Notes on a minibinder for a tyrosine-type recombinase/integrase

The target was a tyrosine-type recombinase/integrase from Enterobacteriaceae, a family of enzymes that cut and rejoin DNA; the sequence used may be one domain of the protein. The binder was a helical miniprotein of 84 residues. Structures and binding outcomes alike were computed, never measured in a laboratory.

Target sequence: EKKEAQAENSGAYTFETIAREWHASNKRWSEDHRSRVLRYLELYIFPHIGSSDIRQLKTSHLLAPIKKVDASGKHDVAQRLQQRVTAIMRYAVQNDYIDSNPASDMAGALSTTKARHSPALPSSRYPE
Starting binder sequence: GSPELIKLLKELLKLARGNKDIRRLITIIIIMIRQGNVKYYKKQVLKFLKLVKKALKNHKGSKNYKKMIKILKRIEKKLKKENQ

Predicted complex (target, then binder):
């Protein structure tokens, strides 16, 4: 009898579950950075795709909540969210939860408030 | 604290043999606890323990159900003790 995968309502393969696993696996973050990364996912990403099965998520599903944040004028937040979602999906590929990274096509999908070449942007990319 | 929690979670893994989803949730909890800061991850661990209990309801009547529920309660009690 093949009873190994009838926990569809268990939440074991939702985007949120995998994202929280990825978040916990990052041992080198400070606690403040760790909290901010998770809070942003909880505010902007999880309400839209957190309960979705990560195996069924396509590029458009990943982009939709990010584009919503970008359209609100929060371009730096949207760029950070894209980086985090891409890392989560890469983690999912690395752990064989999915076969290929649907986030690989997200590069350049956001409207760019192109980061000007500014020598004083060391912390804006990774808020501490 | 953390070594005792890991022992209980590993026993839970043995009892969940044959249930891939439950074993996966338990493994994630172990990852969280091994960060060495149970206080920081306490809310997330409790959230995942609820997911494990929910998944177990889909398998009520299994031989190990009552044993697994008992162990889950011990884990929850130890986690709440860590807060004090």
């Amino acid at each position: 009898e093949k009873k190994e995968a009838q926990a569809e309502n268990s939440g074991a393969y939702t985007f949120e579950t995998i994202a929280r696993e990825w978040h916990a696996s990052n041992k080198r973050w400070s606690e403040d950075h760790r909290s901010r990364v998770l809070r942003y996912l909880e505010l902007y990403i999880f309400p839209h795709i957190g309960s979705s099965d990560i195996r069924q998520l396509k590029t458009s599903h990943l982009l939709a909540p990010i584009k919503k944040v970008d359209a609100s004028g929060k371009h730096d937040v949207a760029q950070r969210l894209q980086q985090r979602v891409t890392a989560i999906m890469r983690y999912a590929v690395q752990n064989d939860y999915i076969d290929s990274n649907p986030a690989s096509d997200m590069a350049g999908a956001l409207s760019t408030t192109k980061a000007r070449h500014s020598p004083a942007l060391p912390s804006s990319r990774y808020p501490e | 604290g953390s070594p005792e929690l890991i022992k209980l979670l590993k026993e839970l893994l043995k009892l969940a043999r044959g249930n891939k989803d439950i074993r996966r949730l338990i493994t994630i909890i172990i990852i969280m606890i091994r960060q060495g800061n149970v206080k920081y991850y306490k809310k997330q661990v409790l959230k995942f323990l609820k997911l494990v209990k929910k998944a177990l309801k889909n398998h009520k009547g299994s031989k190990n159900y009552k044993k697994m529920i008992k162990i889950l309660k011990r884990i929850e009690k130890k986690l709440k003790k860590e807060n004090q």

The site was built around the target's helix containing E16, T17, R20, E21 and A24, with the stretch from S10 to Y13 just before it and Y97 also within reach. It offered charge of both signs, a few small residues and an aromatic ring. The binder met it with helices 2 and 3. In the starting model, R24 on helix 2 paired with the target's E21 and hydrogen-bonded to the backbone of A12, Q35 reached the backbone of A24, and on helix 3 K47 paired with E16 while F48 lay against T17 and R20.

The first variant carried L51V. L51, on helix 3, had only grazed the target's S10 and T17. The variant scored above the start and became the current lead. V51 now rested against G11 and A12, and D21 gained a hydrogen bond to Y13, although R24 lost its bond to Y97. A smaller side chain probably suited the close approach to glycine and alanine.

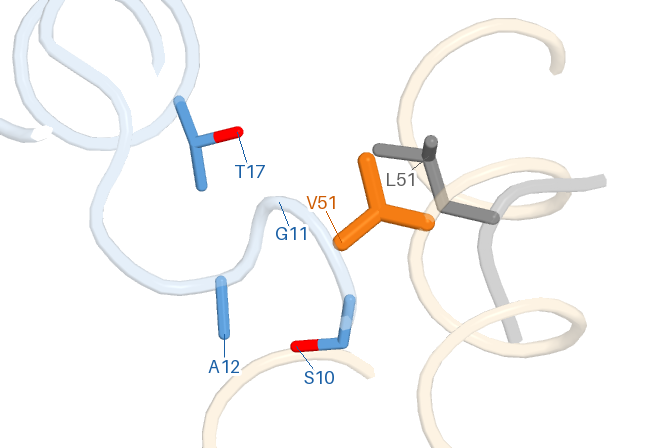
Close-up of L51V with the target's S10, G11, A12 and T17 (old side chain gray, new one orange, target residues blue). These views use one predicted model apiece and draw its polar contacts as dashes; a bond that most other predictions lack is treated as absent in the text.

Next came Q35T, near the end of helix 2. The Q35 side chain hydrogen-bonded to the backbone of the target's A24 and to R34. Predicted affinity was far lower, and the current lead stayed. The model gave no reliable placement for T35, so its contacts could not be read. Threonine is shorter and lacks the amide, which may have cost both bonds.

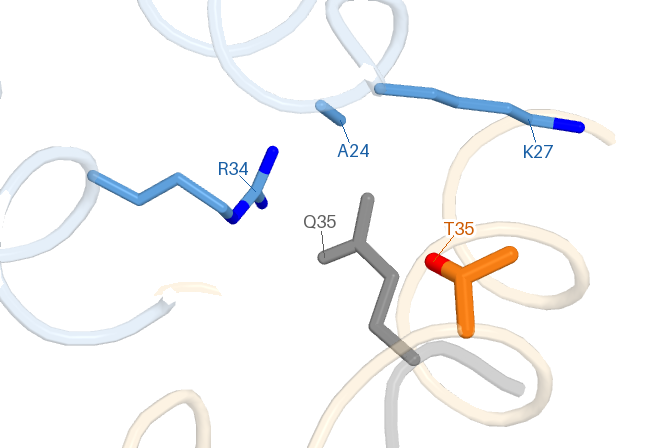
Close-up of Q35T, laid onto the earlier design's pose, with the target's A24, K27 and R34.

Two replacements were then made together, I28F on helix 2 and F48M on helix 3. I28 had touched the target's E21, and F48 had touched T17 and R20. The variant ranked higher and became the current lead. F28 and M48 kept those same contacts while the whole pose shifted: M32 now met R20, Y40 met E31, and K47 lost its salt bridge with E16. The flexible methionine may have settled more easily against T17 and R20, but the pair was never separated, so neither replacement can be credited.

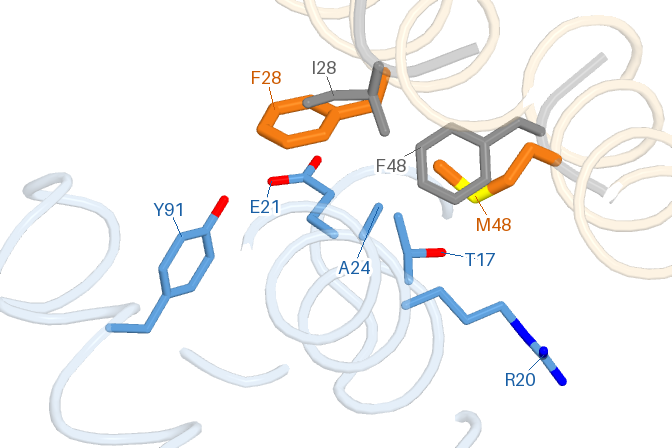
Close-up of F48M and I28F with the target's T17, R20, E21, A24 and Y91.

K43N and Q44E followed, side by side on helix 3. K43 had formed a salt bridge with the target's E42, while Q44 hydrogen-bonded to R20 and lay against L38. Computed binding went down sharply, leaving the lead unchanged. No dependable pose came out. Neutral asparagine could not have kept the charge pairing with E42, a likely part of the loss.

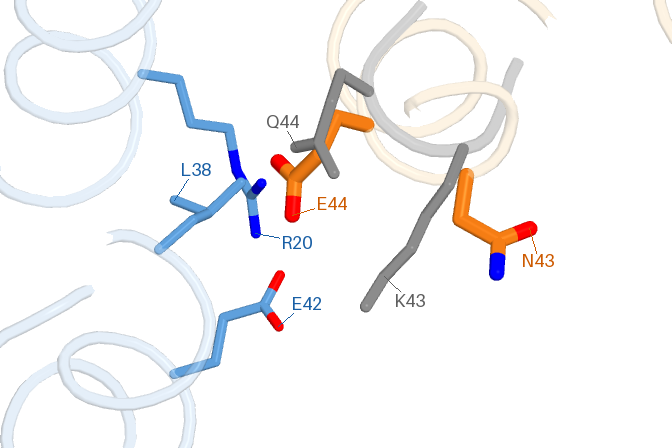
Close-up of Q44E and K43N, laid onto the earlier design's pose, with the target's R20, L38 and E42.

Another helix 3 pair was Y40W with Q44H. Y40 had rested on the target's E31 and S35, and Q44 still held R20 and L38. This variant scored far below the current lead, which was kept. W40 turned to H23, R34 and L38, while H44 held on to both of Q44's partners. The contacts do not explain so large a drop.

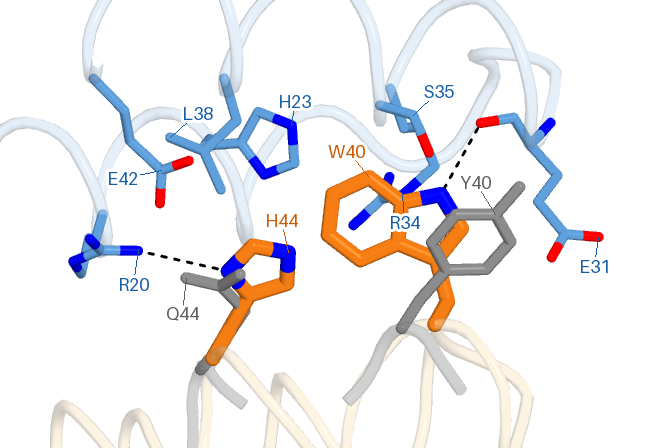
Close-up of Y40W and Q44H with the target's R20, H23, E31, R34, S35, L38 and E42.

Y40W was tried again, this time with R24I. R24 had a salt bridge with the target's E21, a hydrogen bond to the backbone of A12, and contact with Y97; Y40 was as before. The variant ranked far lower and was dropped. Its interface could not be modelled with any certainty. Isoleucine has no charge to offer E21, which probably hurt, though W40 may have contributed.

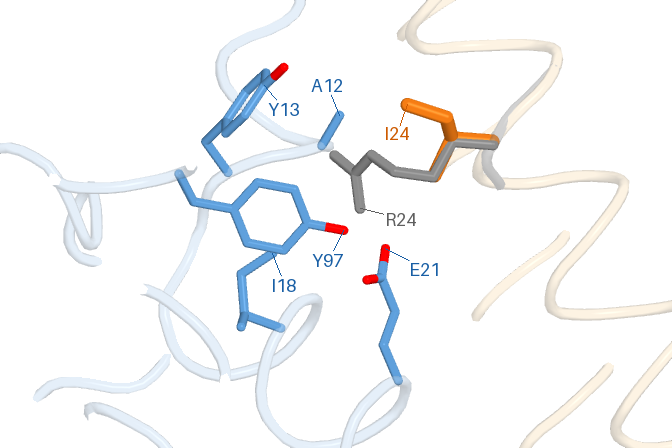
Close-up of R24I, laid onto the earlier design's pose, with the target's A12, Y13, I18, E21 and Y97.

On helix 2, L25H was combined with Q35Y. L25 had lain against the target's A12, and Q35 held the A24 backbone and R34. Predicted affinity was much lower, so the lead did not change. The new side chains had no trustworthy positions. Tyrosine lacks the amide that had served Q35, one plausible cause.

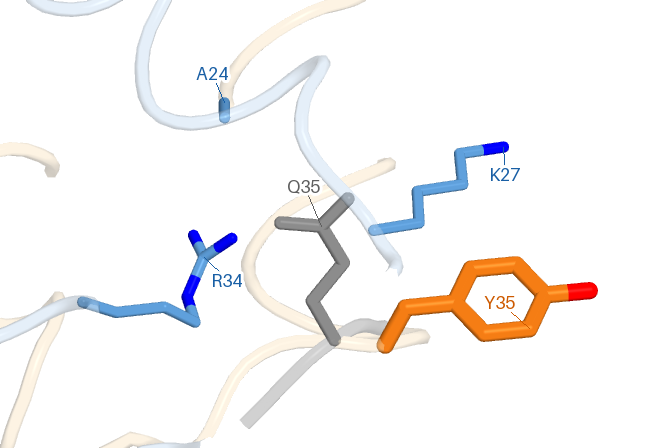
Close-up of Q35Y, laid onto the earlier design's pose, with the target's A24, K27 and R34.

R24T and Q44S shortened two polar side chains at once, one bound to the target's E21 and the A12 backbone, the other to R20 and L38. Computed binding went down by a large margin, and the current lead stood. Again the pose was too uncertain to read. Both new side chains were probably too short to reach the old partners.

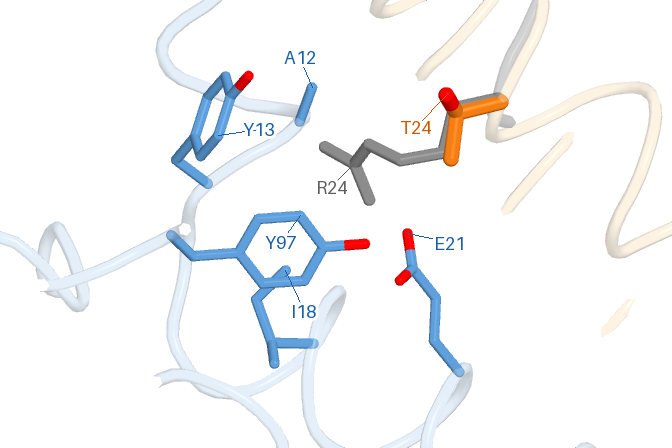
Close-up of R24T, laid onto the earlier design's pose, with the target's A12, Y13, I18, E21 and Y97.

R24Q was paired with N58A. R24 had the contacts already described, and N58, on helix 3, touched the target's A7 and hydrogen-bonded to the backbone of E8. The variant scored far below the lead and was set aside, with no clear picture of the new contacts. Glutamine can still hydrogen-bond but cannot form a salt bridge with E21, which may have mattered; the loss of N58's bond could have added to it.

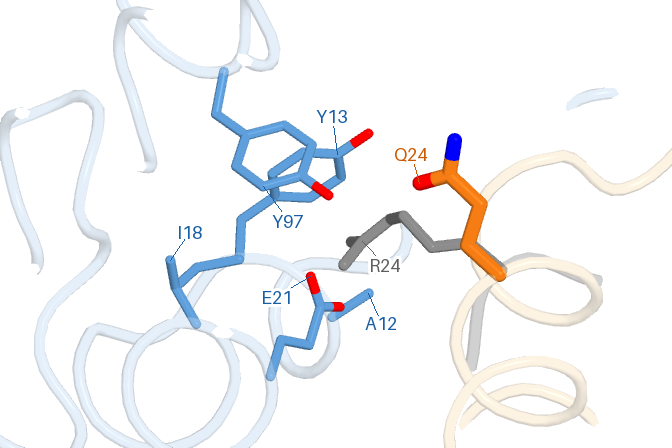
Close-up of R24Q, laid onto the earlier design's pose, with the target's A12, Y13, I18, E21 and Y97.

R24I returned, now beside A55I. A55, on helix 3, had only a marginal contact with the target's N9. The variant ranked far lower, and the lead was retained. The model did not settle on a pose. The missing positive charge opposite E21 is again a reasonable suspect, with the bulkier I55 a possible second.

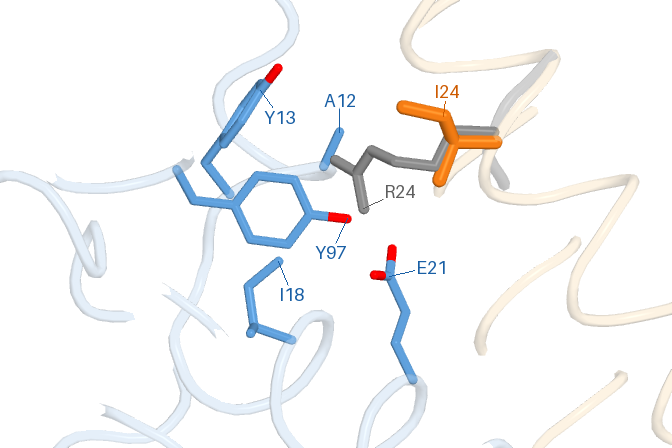
Close-up of R24I, laid onto the earlier design's pose, with the target's A12, Y13, I18, E21 and Y97.

Q44D was tested alone, replacing the glutamine that hydrogen-bonded to the target's R20 and touched L38. It scored below the current lead, plainly though not drastically, and was not carried forward. D44 made a salt bridge with R20 and a hydrogen bond to H23, but the pose moved: contact with L38 was gone, as were those of R24 with E21, I31 with A24 and M32 with R20. The new charge pairing probably did not repay what the shift gave up.

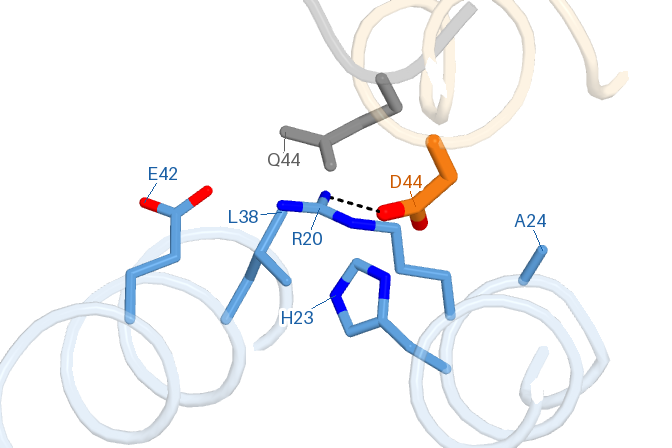
Close-up of Q44D with the target's R20, H23, A24, L38 and E42.

N37S changed the loop between helices 2 and 3, where N37 hydrogen-bonded to the target's E31 through both its backbone and its side chain. Predicted affinity was far lower, and the lead remained. Where S37 would sit was unclear. Serine is shorter and has no amide, so the side-chain bond to E31 was probably lost.

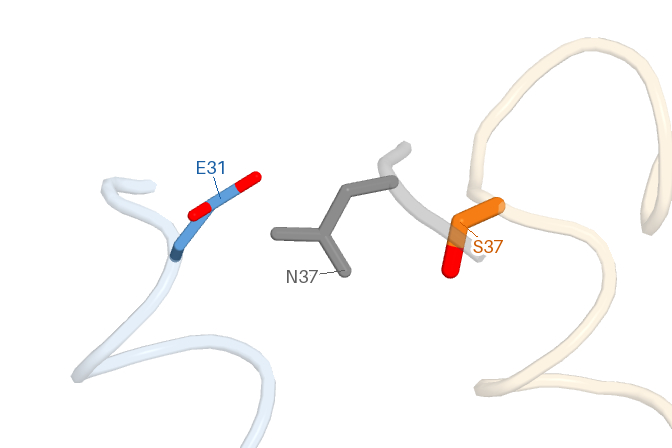
Close-up of N37S with the target's E31.

L25F, also a single replacement, enlarged the helix 2 side chain resting on the target's A12. Computed binding went down heavily, and the lead was kept. No firm pose was found. The larger aromatic ring may simply have been too bulky there.

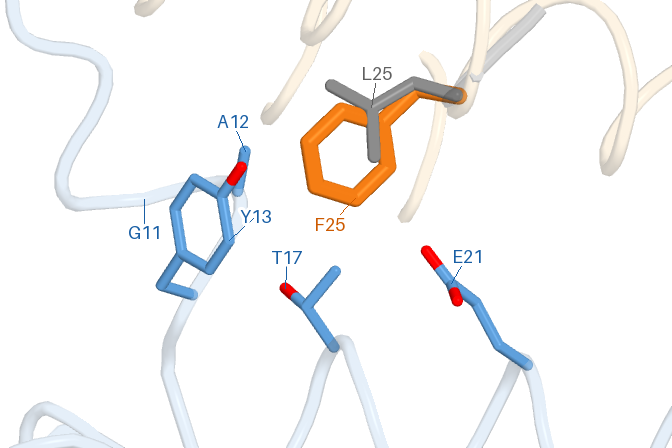
Close-up of L25F, laid onto the earlier design's pose, with the target's G11, A12, Y13, T17 and E21.

F28K and K47E were introduced together. F28 lay against the target's E21, and K47 sat against R20 despite their like charges. The variant ranked far below the lead, which stayed in place. Its contacts could not be assigned. On charge alone, lysine near E21 and glutamate near R20 both look sensible, so charge does not account for the result.

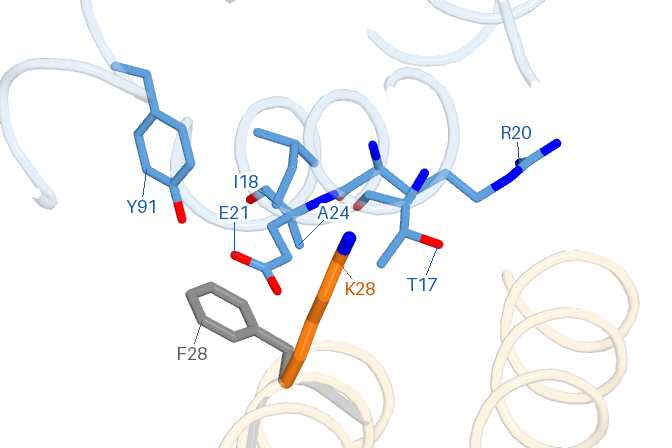
Close-up of F28K, laid onto the earlier design's pose, with the target's T17, I18, R20, E21, A24 and Y91.

D21E and R24K kept the charge at two helix 2 positions. D21 had hydrogen-bonded to the target's N9 and Y13; R24 held E21 and the A12 backbone. This variant scored far below the lead and was dropped. The model offered no secure placement. Charge alone was evidently not enough in the predictions, perhaps because both side chains changed in size and shape.

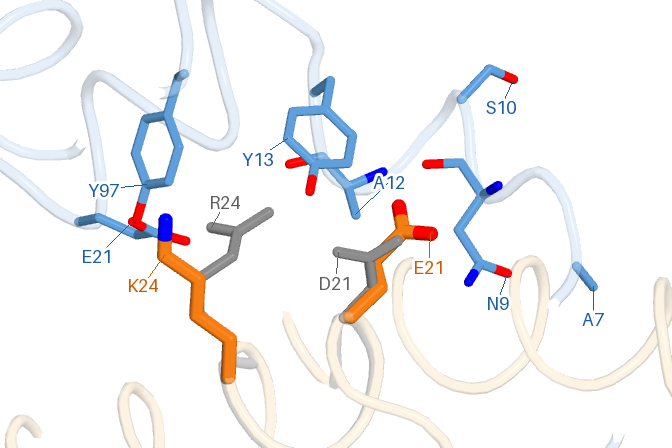
Close-up of D21E and R24K, laid onto the earlier design's pose, with the target's A7, N9, S10, A12, Y13, E21 and Y97.

N37Q was joined by N64R. N37 made its two kinds of hydrogen bond to the target's E31, whereas N64, on helix 4, had no lasting contact with the target. Predicted affinity was much lower, and the lead was unchanged. The pose was not reliable. Glutamine keeps the amide but is longer, which may have upset the fit at E31.

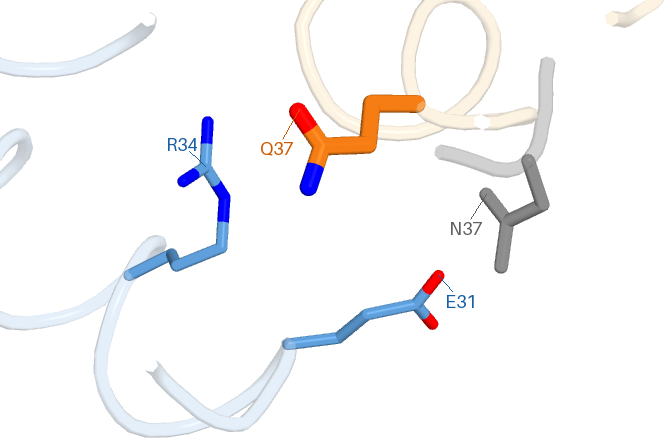
Close-up of N37Q, laid onto the earlier design's pose, with the target's E31 and R34.

G36Y and V51I both added bulk. G36, in the loop, had just brushed the target's E31, and V51 rested on G11. Computed binding went down sharply, so neither was kept. Y36 did hydrogen-bond to H23 and lie against R34, but Q35 lost its bond to R34, M48 lost T17, and I51 hardly met G11. The added bulk probably disturbed better contacts nearby.

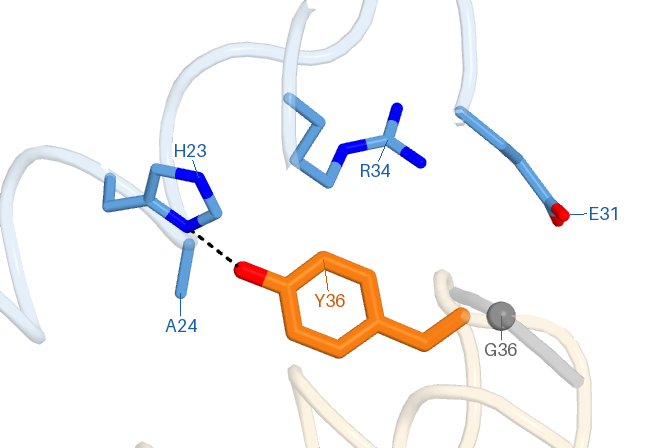
Close-up of G36Y with the target's H23, A24, E31 and R34.

Y40E and K47F were both on helix 3. Y40 had touched the target's E31 and S35, and K47 still faced the like-charged R20. The variant scored above the current lead and replaced it. E40 formed a salt bridge with R34, and F47 lay against E16, T17 and R20, while M48 gave up R20. Swapping a repulsive charge for an aromatic ring and adding an acid near an arginine probably both suited the site, but their shares are unknown.

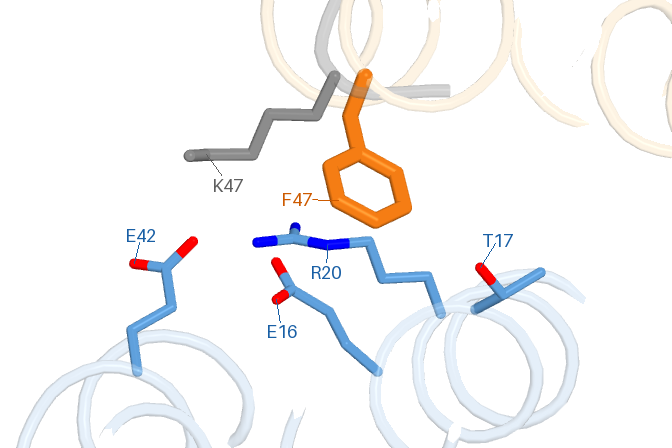
Close-up of K47F with the target's E16, T17, R20 and E42.

D21M and F47L were then made together. D21 hydrogen-bonded to the target's Y13, and F47 covered E16, T17 and R20. The variant ranked lower, by a plain margin, and the lead was kept. M21 lay against A12 and Y13, while L47 retained only faint contact with E16 and R20. Leucine, smaller and not aromatic, probably covered that patch less well, though the loss of D21's hydrogen bond may have counted too.

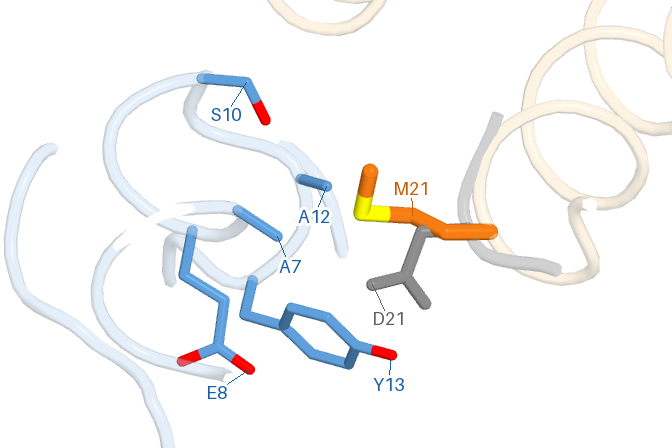
Close-up of D21M with the target's A7, E8, S10, A12 and Y13.

The best design overall was therefore the variant that brought in Y40E and K47F, on top of L51V, I28F and F48M. It ranked far above the start, and its predicted interface was a confident one.

Final binder sequence: GSPELIKLLKELLKLARGNKDIRRLITFIIIMIRQGNVKEYKKQVLFMLKVVKKALKNHKGSKNYKKMIKILKRIEKKLKKENQ

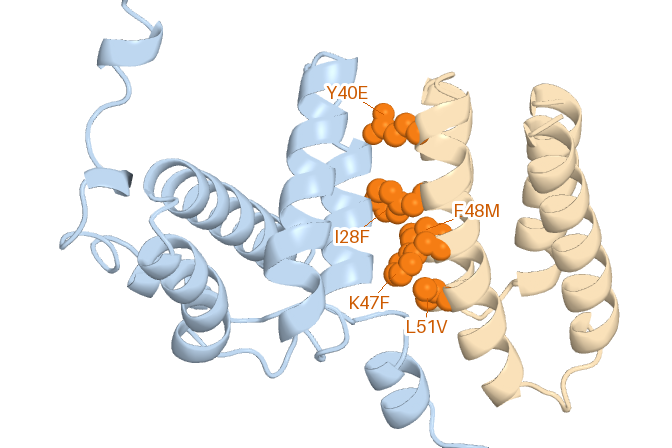
The whole final complex, target pale blue and binder pale orange, with the side chains that differ from the start as orange spheres.

Taken together, the predictions favor a binder that answers this target's charges on helix 2 and the loop, and covers its first helix from helix 3. Position 35 wants glutamine, for the A24 backbone and R34; threonine alone was much worse. N37 should stay to hold E31, since serine alone was also much worse. L25 suits the small space at A12, where phenylalanine alone failed badly in the model. R24 appears important for E21 and the A12 backbone: isoleucine, threonine, glutamine and lysine all went with large losses, though always alongside a second replacement.

On helix 3, Q44 is best left to serve R20 and L38; even aspartate, with its salt bridge to R20, ranked lower. Valine at 51 was favored over leucine beside G11, and isoleucine did no better in a pair. An aromatic at 47, over E16, T17 and R20, and an acid at 40, facing R34, are favored as a pair, as are phenylalanine at 28 and methionine at 48. What to avoid is a lysine facing R20, extra bulk near A12 or G11, and shortened polar side chains where a hydrogen bond is already in place. A new contact is not enough by itself: several variants gained one and still ranked lower.